# Editing a minibinder against a four helix bundle protein

The target was a four helix bundle protein from Hymenobacteraceae, possibly a single domain of a longer chain. Its binding site was a mostly helical surface, formed mainly by stretches near the two ends of the sequence, where charged and hydrophobic side chains lay close together.

Target sequence: MHNFKELKIWQEAMKLAKQVYEVSATFPANERYGLTSQINRAAVSVPSNISEGAGRGSNKEFIQFLNIARGSAFEIETQLLLAQSLGFVSEEQLQPLLQQVSMVQRMINRFKDKLLSDLK

Starting minibinder, 70 residues: MVAELLSEMKEAIKAAKEANESETYVAATDKLSEVYEQLKAALPGRKDEVDSYFDDVLVELMVLWLKKKQ

Backbone model:
């Protein structure tokens, strides 16, 4: 059994999810079932799919879940930019989140590439 | 100061590669993350280079660790 909690990629995804929840808590109340709900779902999906992939028995399966996690990380980025354009977040609030999203996206891509290389 | 951080980074990488226990591995990668943040702060004009190197190193360490535990 893989202990996914040891993986830096999971730890950084958890940090991202916490930061997203913190910023989305400040969105207008009428977004509770709109953008707030959507971005929080995407934020949870990233570490959840990393951990599920780590629990699988093969690199091929791990890569499948990493693809899903990557998609969710891009969804978060789009939703953060949308939140900025709607005036829900300032540029100052946004920059650290975008840096963390970028880090998670980069790590997922590089980890996927390394796992693919090991299959061949 | 940068030279010391680079030395600490090399020591943390070595410790992570040599680790046989989860606690030792996690402590080494936690130290590596601390050095990474300090290097970014010390080298603000080279942040992308530091990010790229750290991304590669951490991913390599994770893959090696997973293989060791198989």
């Amino acid at each position: 059994m893989h202990n996914f909690k040891e993986l830096k990629i999971w730890q950084e995804a958890m940090k991202l999810a916490k930061q997203v929840y913190e910023v989305s808590a400040t969105f207008p109340a009428n977004e509770r079932y709109g953008l707030t709900s959507q971005i929080n779902r995407a934020a949870v999906s990233v570490p959840s799919n990393i951990s599920e992939g780590a629990g699988r028995g093969s690199n091929k399966e791990f890569i499948q879940f990493l693809n899903i996690a990557r998609g969710s990380a891009f969804e978060i980025e789009t939703q953060l930019l949308l939140a900025q354009s709607l005036g829900f977040v300032s540029e100052e609030q946004l920059q650290p989140l975008l840096q963390q999203v970028s880090m998670v996206q980069r790590m997922i891509n590089r980890f996927k590439d390394k796992l693919l290389s090991d299959l061949k | 100061m940068v030279a010391e951080l680079l030395s600490e980074m090399k020591e943390a990488i070595k410790a992570a590669k040599e680790a046989n226990e989860s606690e030792t591995y996690v402590a080494a990668t936690d130290k590596l993350s601390e050095v990474y943040e300090q290097l970014k702060a010390a080298l603000p004009g080279r942040k992308d280079e530091v990010d790229s190197y750290f991304d590669d190193v951490l991913v390599e360490l994770m893959v090696l660790w997973l293989k060791k535990k198989q």

The binder met this site with its second and third helices. All structures and binding outcomes here were computed, not measured. Each candidate made replacements in the baseline, meaning the best design up to that point, and was compared with it. Replaced residues always belong to the binder, and their contact partners to the target.

1. The first candidate combined K47H and V59I in helix 3. K47 had grazed target Q99, while V59 rested against target R110, F111 and K114. The pair ranked worse than the starting design. H47 made no lasting contact, and I59 additionally reached M107, but binder S52 lost its hydrogen bond to R110 and binder M62 left F111. The larger isoleucine may have disturbed its neighbours' fit.

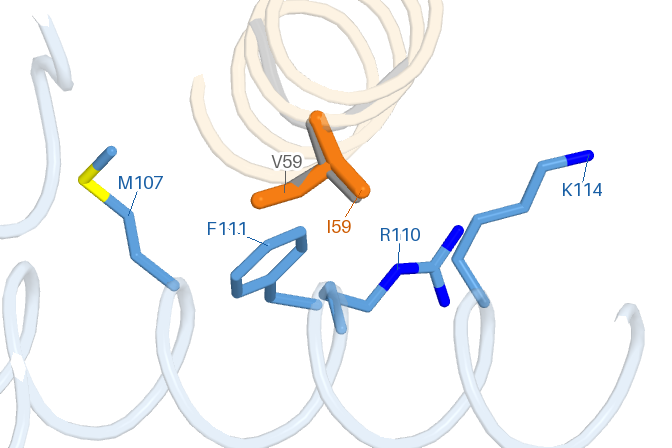
V59I is shown with the old side chain in gray, the new one in orange, and target M107, R110, F111 and K114 in blue. Only one of the repeated predictions is pictured each time, with dashes for its possible hydrogen bonds; the text counts only contacts that most of the models share.

2. S22N changed a helix 2 serine that hydrogen-bonded to target E6, and D51T changed a helix 3 aspartate that formed a salt bridge with target R106. Together they were predicted to diminish binding greatly. N22 kept the E6 contacts, whereas T51 hardly reached R106, making the lost charge pair the likelier cause.

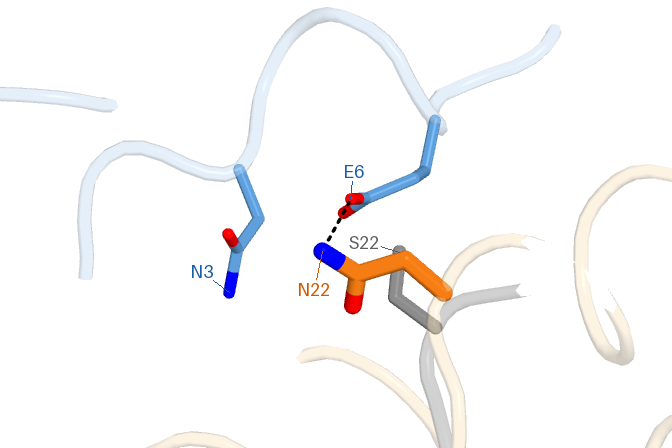
S22N is shown beside target N3 and E6.

3. A15E altered a helix 1 residue with no regular target contact, and D55E lengthened a helix 3 acid that lay against target R106 and R110, pairing with R106. Predicted binding was about unchanged, and the baseline stayed. E55 formed salt bridges with both arginines and touched M103 and M107, but binder D51 lost R106. Gain and loss may have cancelled.

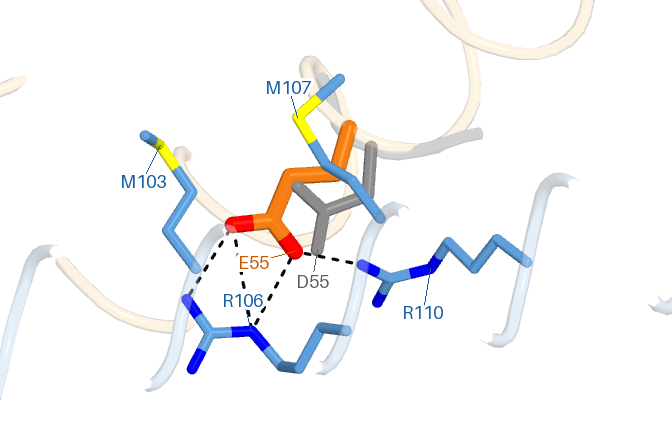
D55E appears with target M103, R106, M107 and R110.

4. Next came T29Y in helix 2, where threonine had brushed target K8, and D56E in helix 3, where aspartate had paired with target R110. This candidate ranked far worse. It could not be placed reliably on the target, so there were no contacts to show whether the bulky ring or the longer acid was responsible.

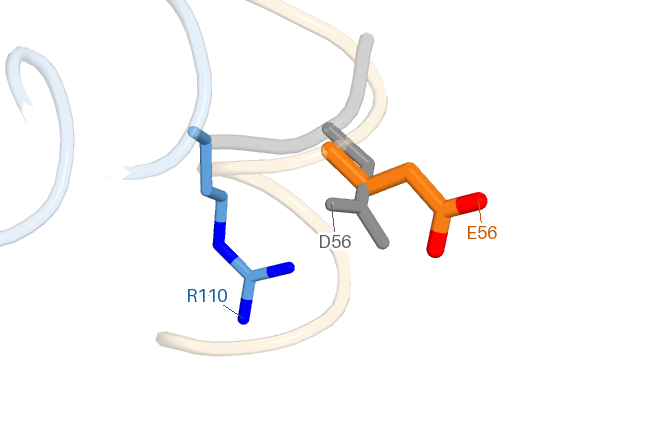
D56E is drawn with target R110.

5. D51E extended the acid paired with target R106, while V59E put a charge where valine had met target R110, F111 and K114. The combination was expected to reduce affinity sharply, and no dependable binding arrangement emerged. A carboxylate pressed against the F111 ring could be costly, though neither replacement was tested alone.

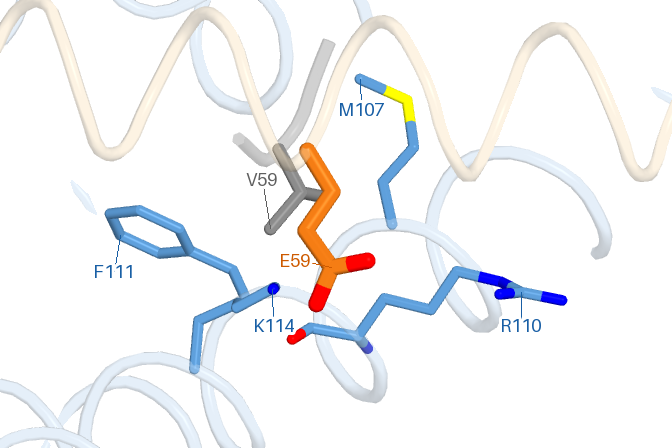
V59E is shown with target M107, R110, F111 and K114.

6. D30L, K47G and D51Q replaced, respectively, a helix 2 salt bridge partner of target K8, a lysine at the edge of target Q99, and an acid paired with target R106. The result ranked far worse, with no trustworthy placement. Removing acids that faced basic residues plausibly hurt, and glycine may also have loosened helix 3.

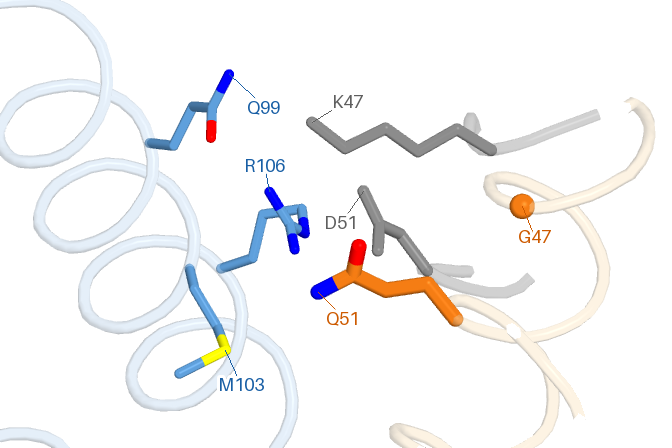
D51Q and K47G appear with target Q99, M103 and R106.

7. V50I, L58I and K69F all fell in helix 3. Of the old residues, only L58 had steady contacts, with target K8 and M107. The set was predicted to boost binding and became the baseline. I58 kept those partners, I50 stayed off the interface, and F69 skimmed N3. Binder F54 now met M107 and binder W65 settled against N3 and L7, although the salt bridges from binder D30 and K67 were lost. Closer packing may explain the gain, but no single replacement could be credited.

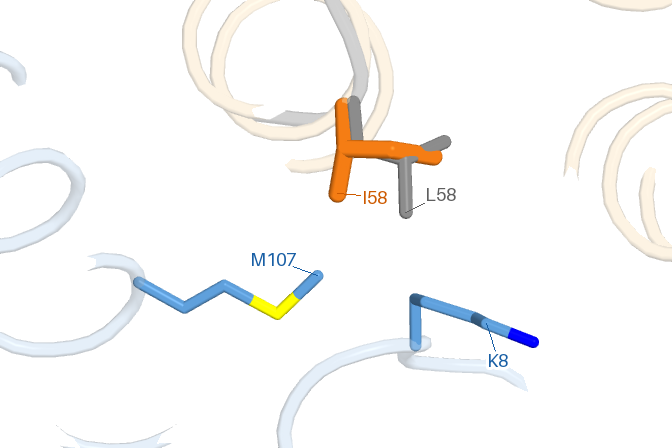
L58I is shown beside target K8 and M107.

8. Near the end of helix 3, L66P replaced a leucine resting on target F62 and F111, and F69G removed the ring near target N3. This candidate ranked worse than the new baseline. P66 touched H2 instead and G69 had no steady partner. Despite some new polar contacts elsewhere, the packing just gained by binder F54 and W65 disappeared. Proline and glycine both tend to destabilize helices, so this end may have frayed.

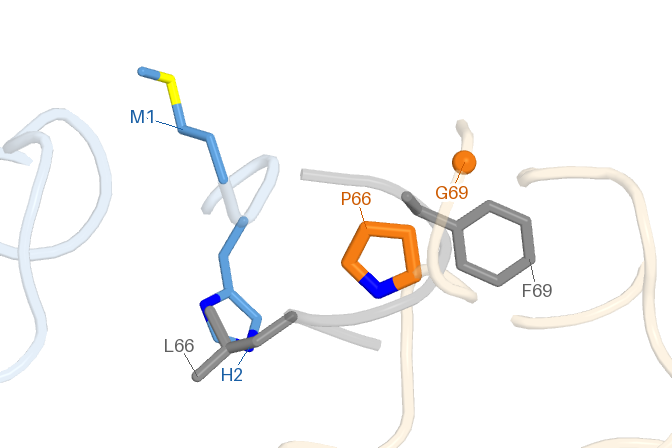
L66P and F69G are shown near target M1 and H2, with the old binder overlaid on the new pose.

9. D55Q neutralized the acid lying against target R106 and R110, and F69T replaced the ring that brushed target N3. A large reduction in affinity was expected. The binder shifted on the target: Q55 kept only its packing on R110, T69 had no steady partner, binder D51 lost R106, and binder S52 lost its backbone hydrogen bond to R110. Since glutamate had been tolerated at 55, the missing charge was a likely cause.

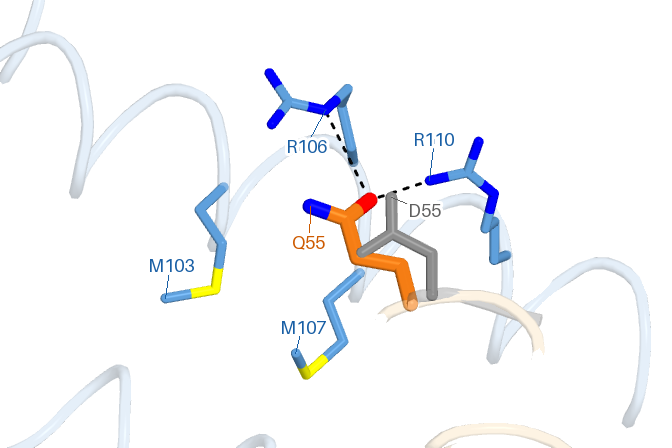
D55Q is drawn with target M103, R106, M107 and R110.

10. Q38E changed a helix 2 residue without a target partner, and S52D changed the helix 3 serine hydrogen-bonded to target R110. These were expected to enhance affinity, and both were carried forward. D52 kept the backbone hydrogen bond and formed a salt bridge with R110, while binder D30 regained K8. With E38 still out of contact, the new charge pair seemed the more direct explanation, though it was not isolated.

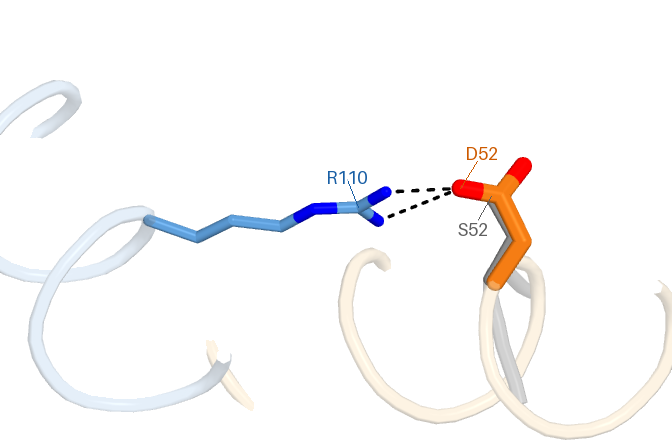
S52D is shown next to target R110.

11. This candidate carried Y36F, L66Y and Q70W. Y36 in helix 2 had leaned on target M103, L66 on target F62 and F111, and the terminal Q70 had hydrogen-bonded to the backbone of target A54. It ranked far worse. Y66 reached target N59, F62 and L115, and W70 spread over H2, N3, F4, L7 and A54. However, position 36 lost M103, position 66 lost F111, and binder W65 left N3 and L7. The large rings may have displaced more useful packing than they supplied.

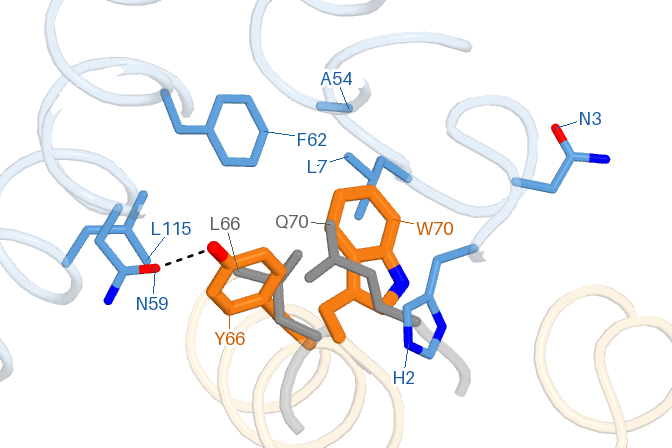
Q70W and L66Y appear among target H2, N3, L7, A54, N59, F62 and L115.

12. D52W alone exchanged an aspartate paired with target R110 for a large aromatic side chain. It was predicted to diminish binding. W52 only grazed the arginine, and the bridge from binder D30 to K8 also vanished. Tryptophan can stack against arginine, but here a small acid apparently suited R110 better.

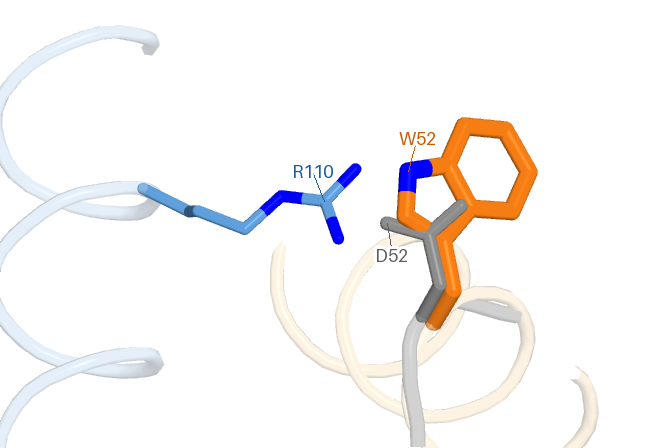
D52W is shown with target R110.

13. D56W replaced another salt bridge partner of target R110, and Q70V replaced the glutamine bonded to the backbone of target A54. The pair was expected to reduce affinity substantially. W56 lay against R110 without pairing with its charge, and V70 just reached H2. Binder Y36 lost M103 and binder W65 lost N3 and L7. Contacts gained by binder L66 and K67 apparently could not offset the lost polar bonds and packing.

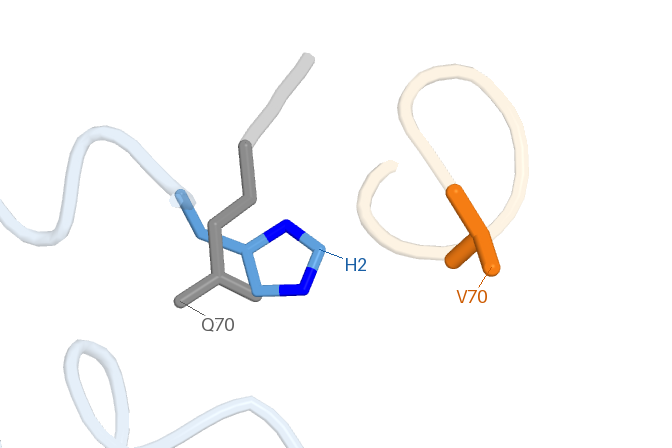
Q70V is shown near target H2, with the old binder overlaid on the new pose.

14. L66P was paired this time with K67Q. L66 had sat against target F62 and F111, while K67 only brushed target D118. The candidate ranked worse. P66 made just a glancing contact with M1, Q67 had no steady partner, and binder F54 and W65 lost the same packing as in candidate 8. That repetition pointed toward the proline.

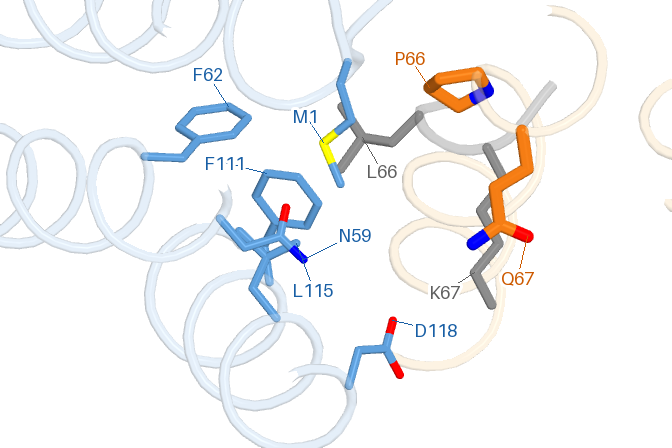
L66P and K67Q appear with target M1, N59, F62, F111, L115 and D118.

15. V26L altered a helix 2 contact with target E6, while F54R and I58R put arginines where hydrophobic residues had covered target M107, with I58 also touching K8. Binding was predicted to diminish greatly. L26 kept E6 and R58 found a salt bridge with E12, but R58 lay close to K8 and R54 close to R106, which binder D51 no longer held. Repulsion between positive charges probably outweighed the new pairing.

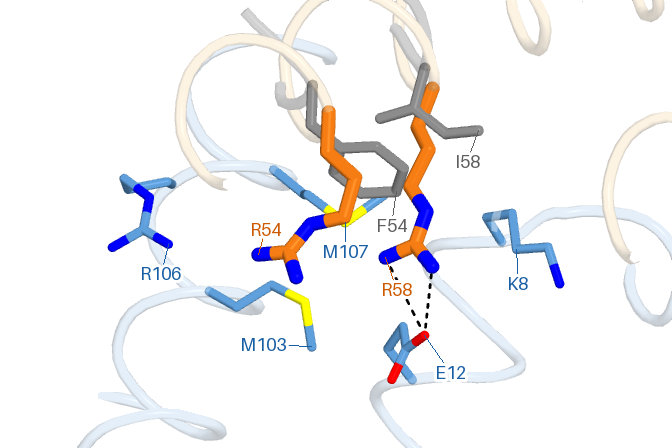
I58R and F54R are drawn with target K8, E12, M103, R106 and M107.

16. E37K reversed a helix 2 charge at the fringe of target M103, and M62L changed the helix 3 methionine nestled among target L7, I9 and F111. This ranked far worse. L62 retained the same partners, while K37 sat near the positive target K15. Repulsion was a plausible cause, although branched leucine might also have fitted less well than flexible methionine.

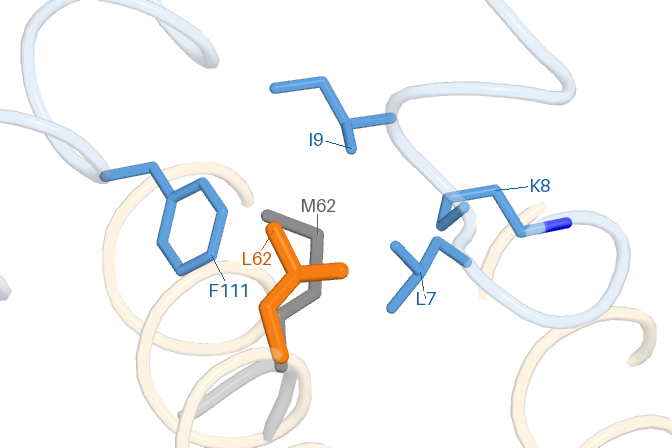
M62L is shown with target L7, K8, I9 and F111.

17. F54L, V59F and M62E reworked the hydrophobic face of helix 3. F54 had touched target M107, V59 had met R110, F111 and K114, and M62 had met L7, I9 and F111. They were expected to reduce affinity severely, and the binder's position was left uncertain. Crowding at 59 or a buried charge at 62 could each have contributed.

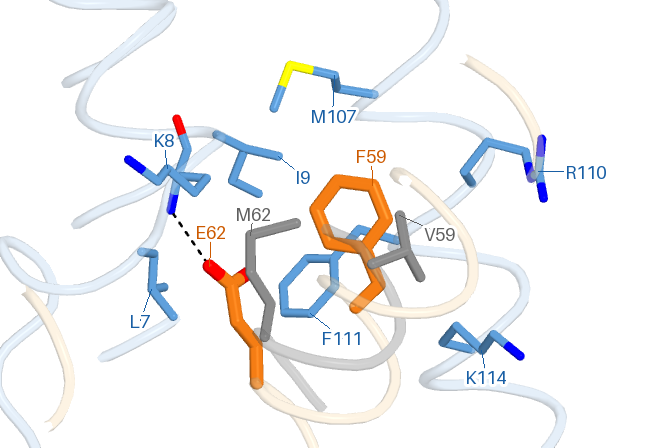
V59F and M62E appear with target L7, K8, I9, M107, R110, F111 and K114.

18. V59A, on its own, trimmed the valine facing target R110, F111 and K114. It was predicted to boost binding and joined the baseline. Alanine kept those partners, and salt bridges formed from binder D56 to K114 and from binder K67 to D118, though binder Y36 lost M103 and binder F54 lost M107. The smaller side chain may have let the helix settle closer, consistent with the poorer ranking of candidates carrying isoleucine, glutamate or phenylalanine here.

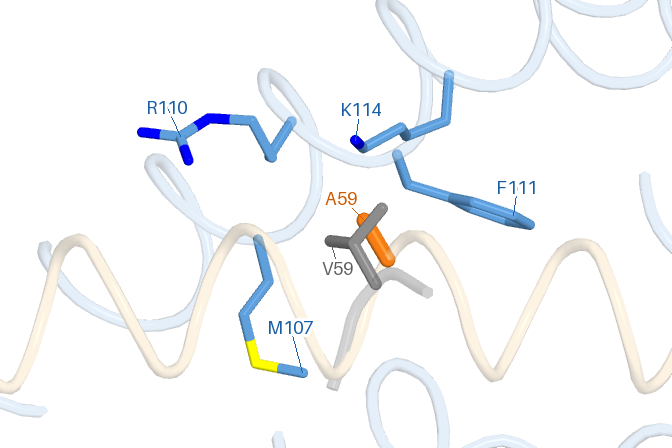
V59A is shown with target M107, R110, F111 and K114.

19. K67Q replaced the lysine now paired with target D118. Expected affinity stayed about level, so the baseline was kept. Q67 hydrogen-bonded to D118, apparently an adequate substitute for the salt bridge. Although the baseline differed, this added to the suspicion that proline was the problem in candidate 14.

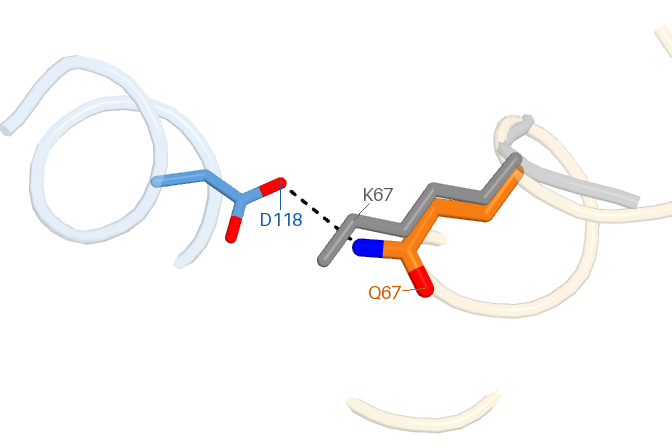
K67Q is drawn beside target D118.

The best design overall was candidate 18, which had accumulated Q38E, V50I, S52D, L58I, V59A and K69F. It ranked far better than the start, and its interface was predicted with confidence.

Final sequence: MVAELLSEMKEAIKAAKEANESETYVAATDKLSEVYEELKAALPGRKDEIDDYFDDVIAELMVLWLKKFQ

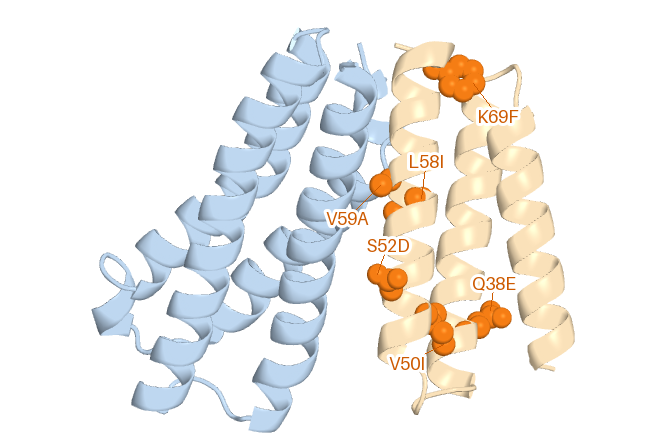
The whole final complex is shown with the target in pale blue, the binder in pale orange, and side chains that differ from the start as orange spheres.

Against this target, the predictions favored a row of acids along binder helix 3: D51 and D55 paired with target R106, D52 with R110, and D56 with R110 and K114. Aspartate was the safest choice. Glutamate was tolerated at 55, but at 51 and 56 it appeared only in much poorer combinations.

Beside the acids, they favored a hydrophobic strip, with F54 against target M103, I58 against K8 and M107, a small alanine at 59, and M62, V63 and L66 around target F111. Binder W65 covered target N3, E6 and L7. Helix 2 added polar support, from S22 to target E6, D30 and S33 to K8, and Y36 to R106. At binder position 67, either lysine or glutamate suited target D118.

Most replacements came in groups, so the cautions remain inferences. The predictions argued against neutralizing the acidic row, placing positive charges near target K8, K15 or R106, enlarging binder position 59, adding charge to the hydrophobic strip, putting proline at 66, or crowding 66 and 70 with large rings.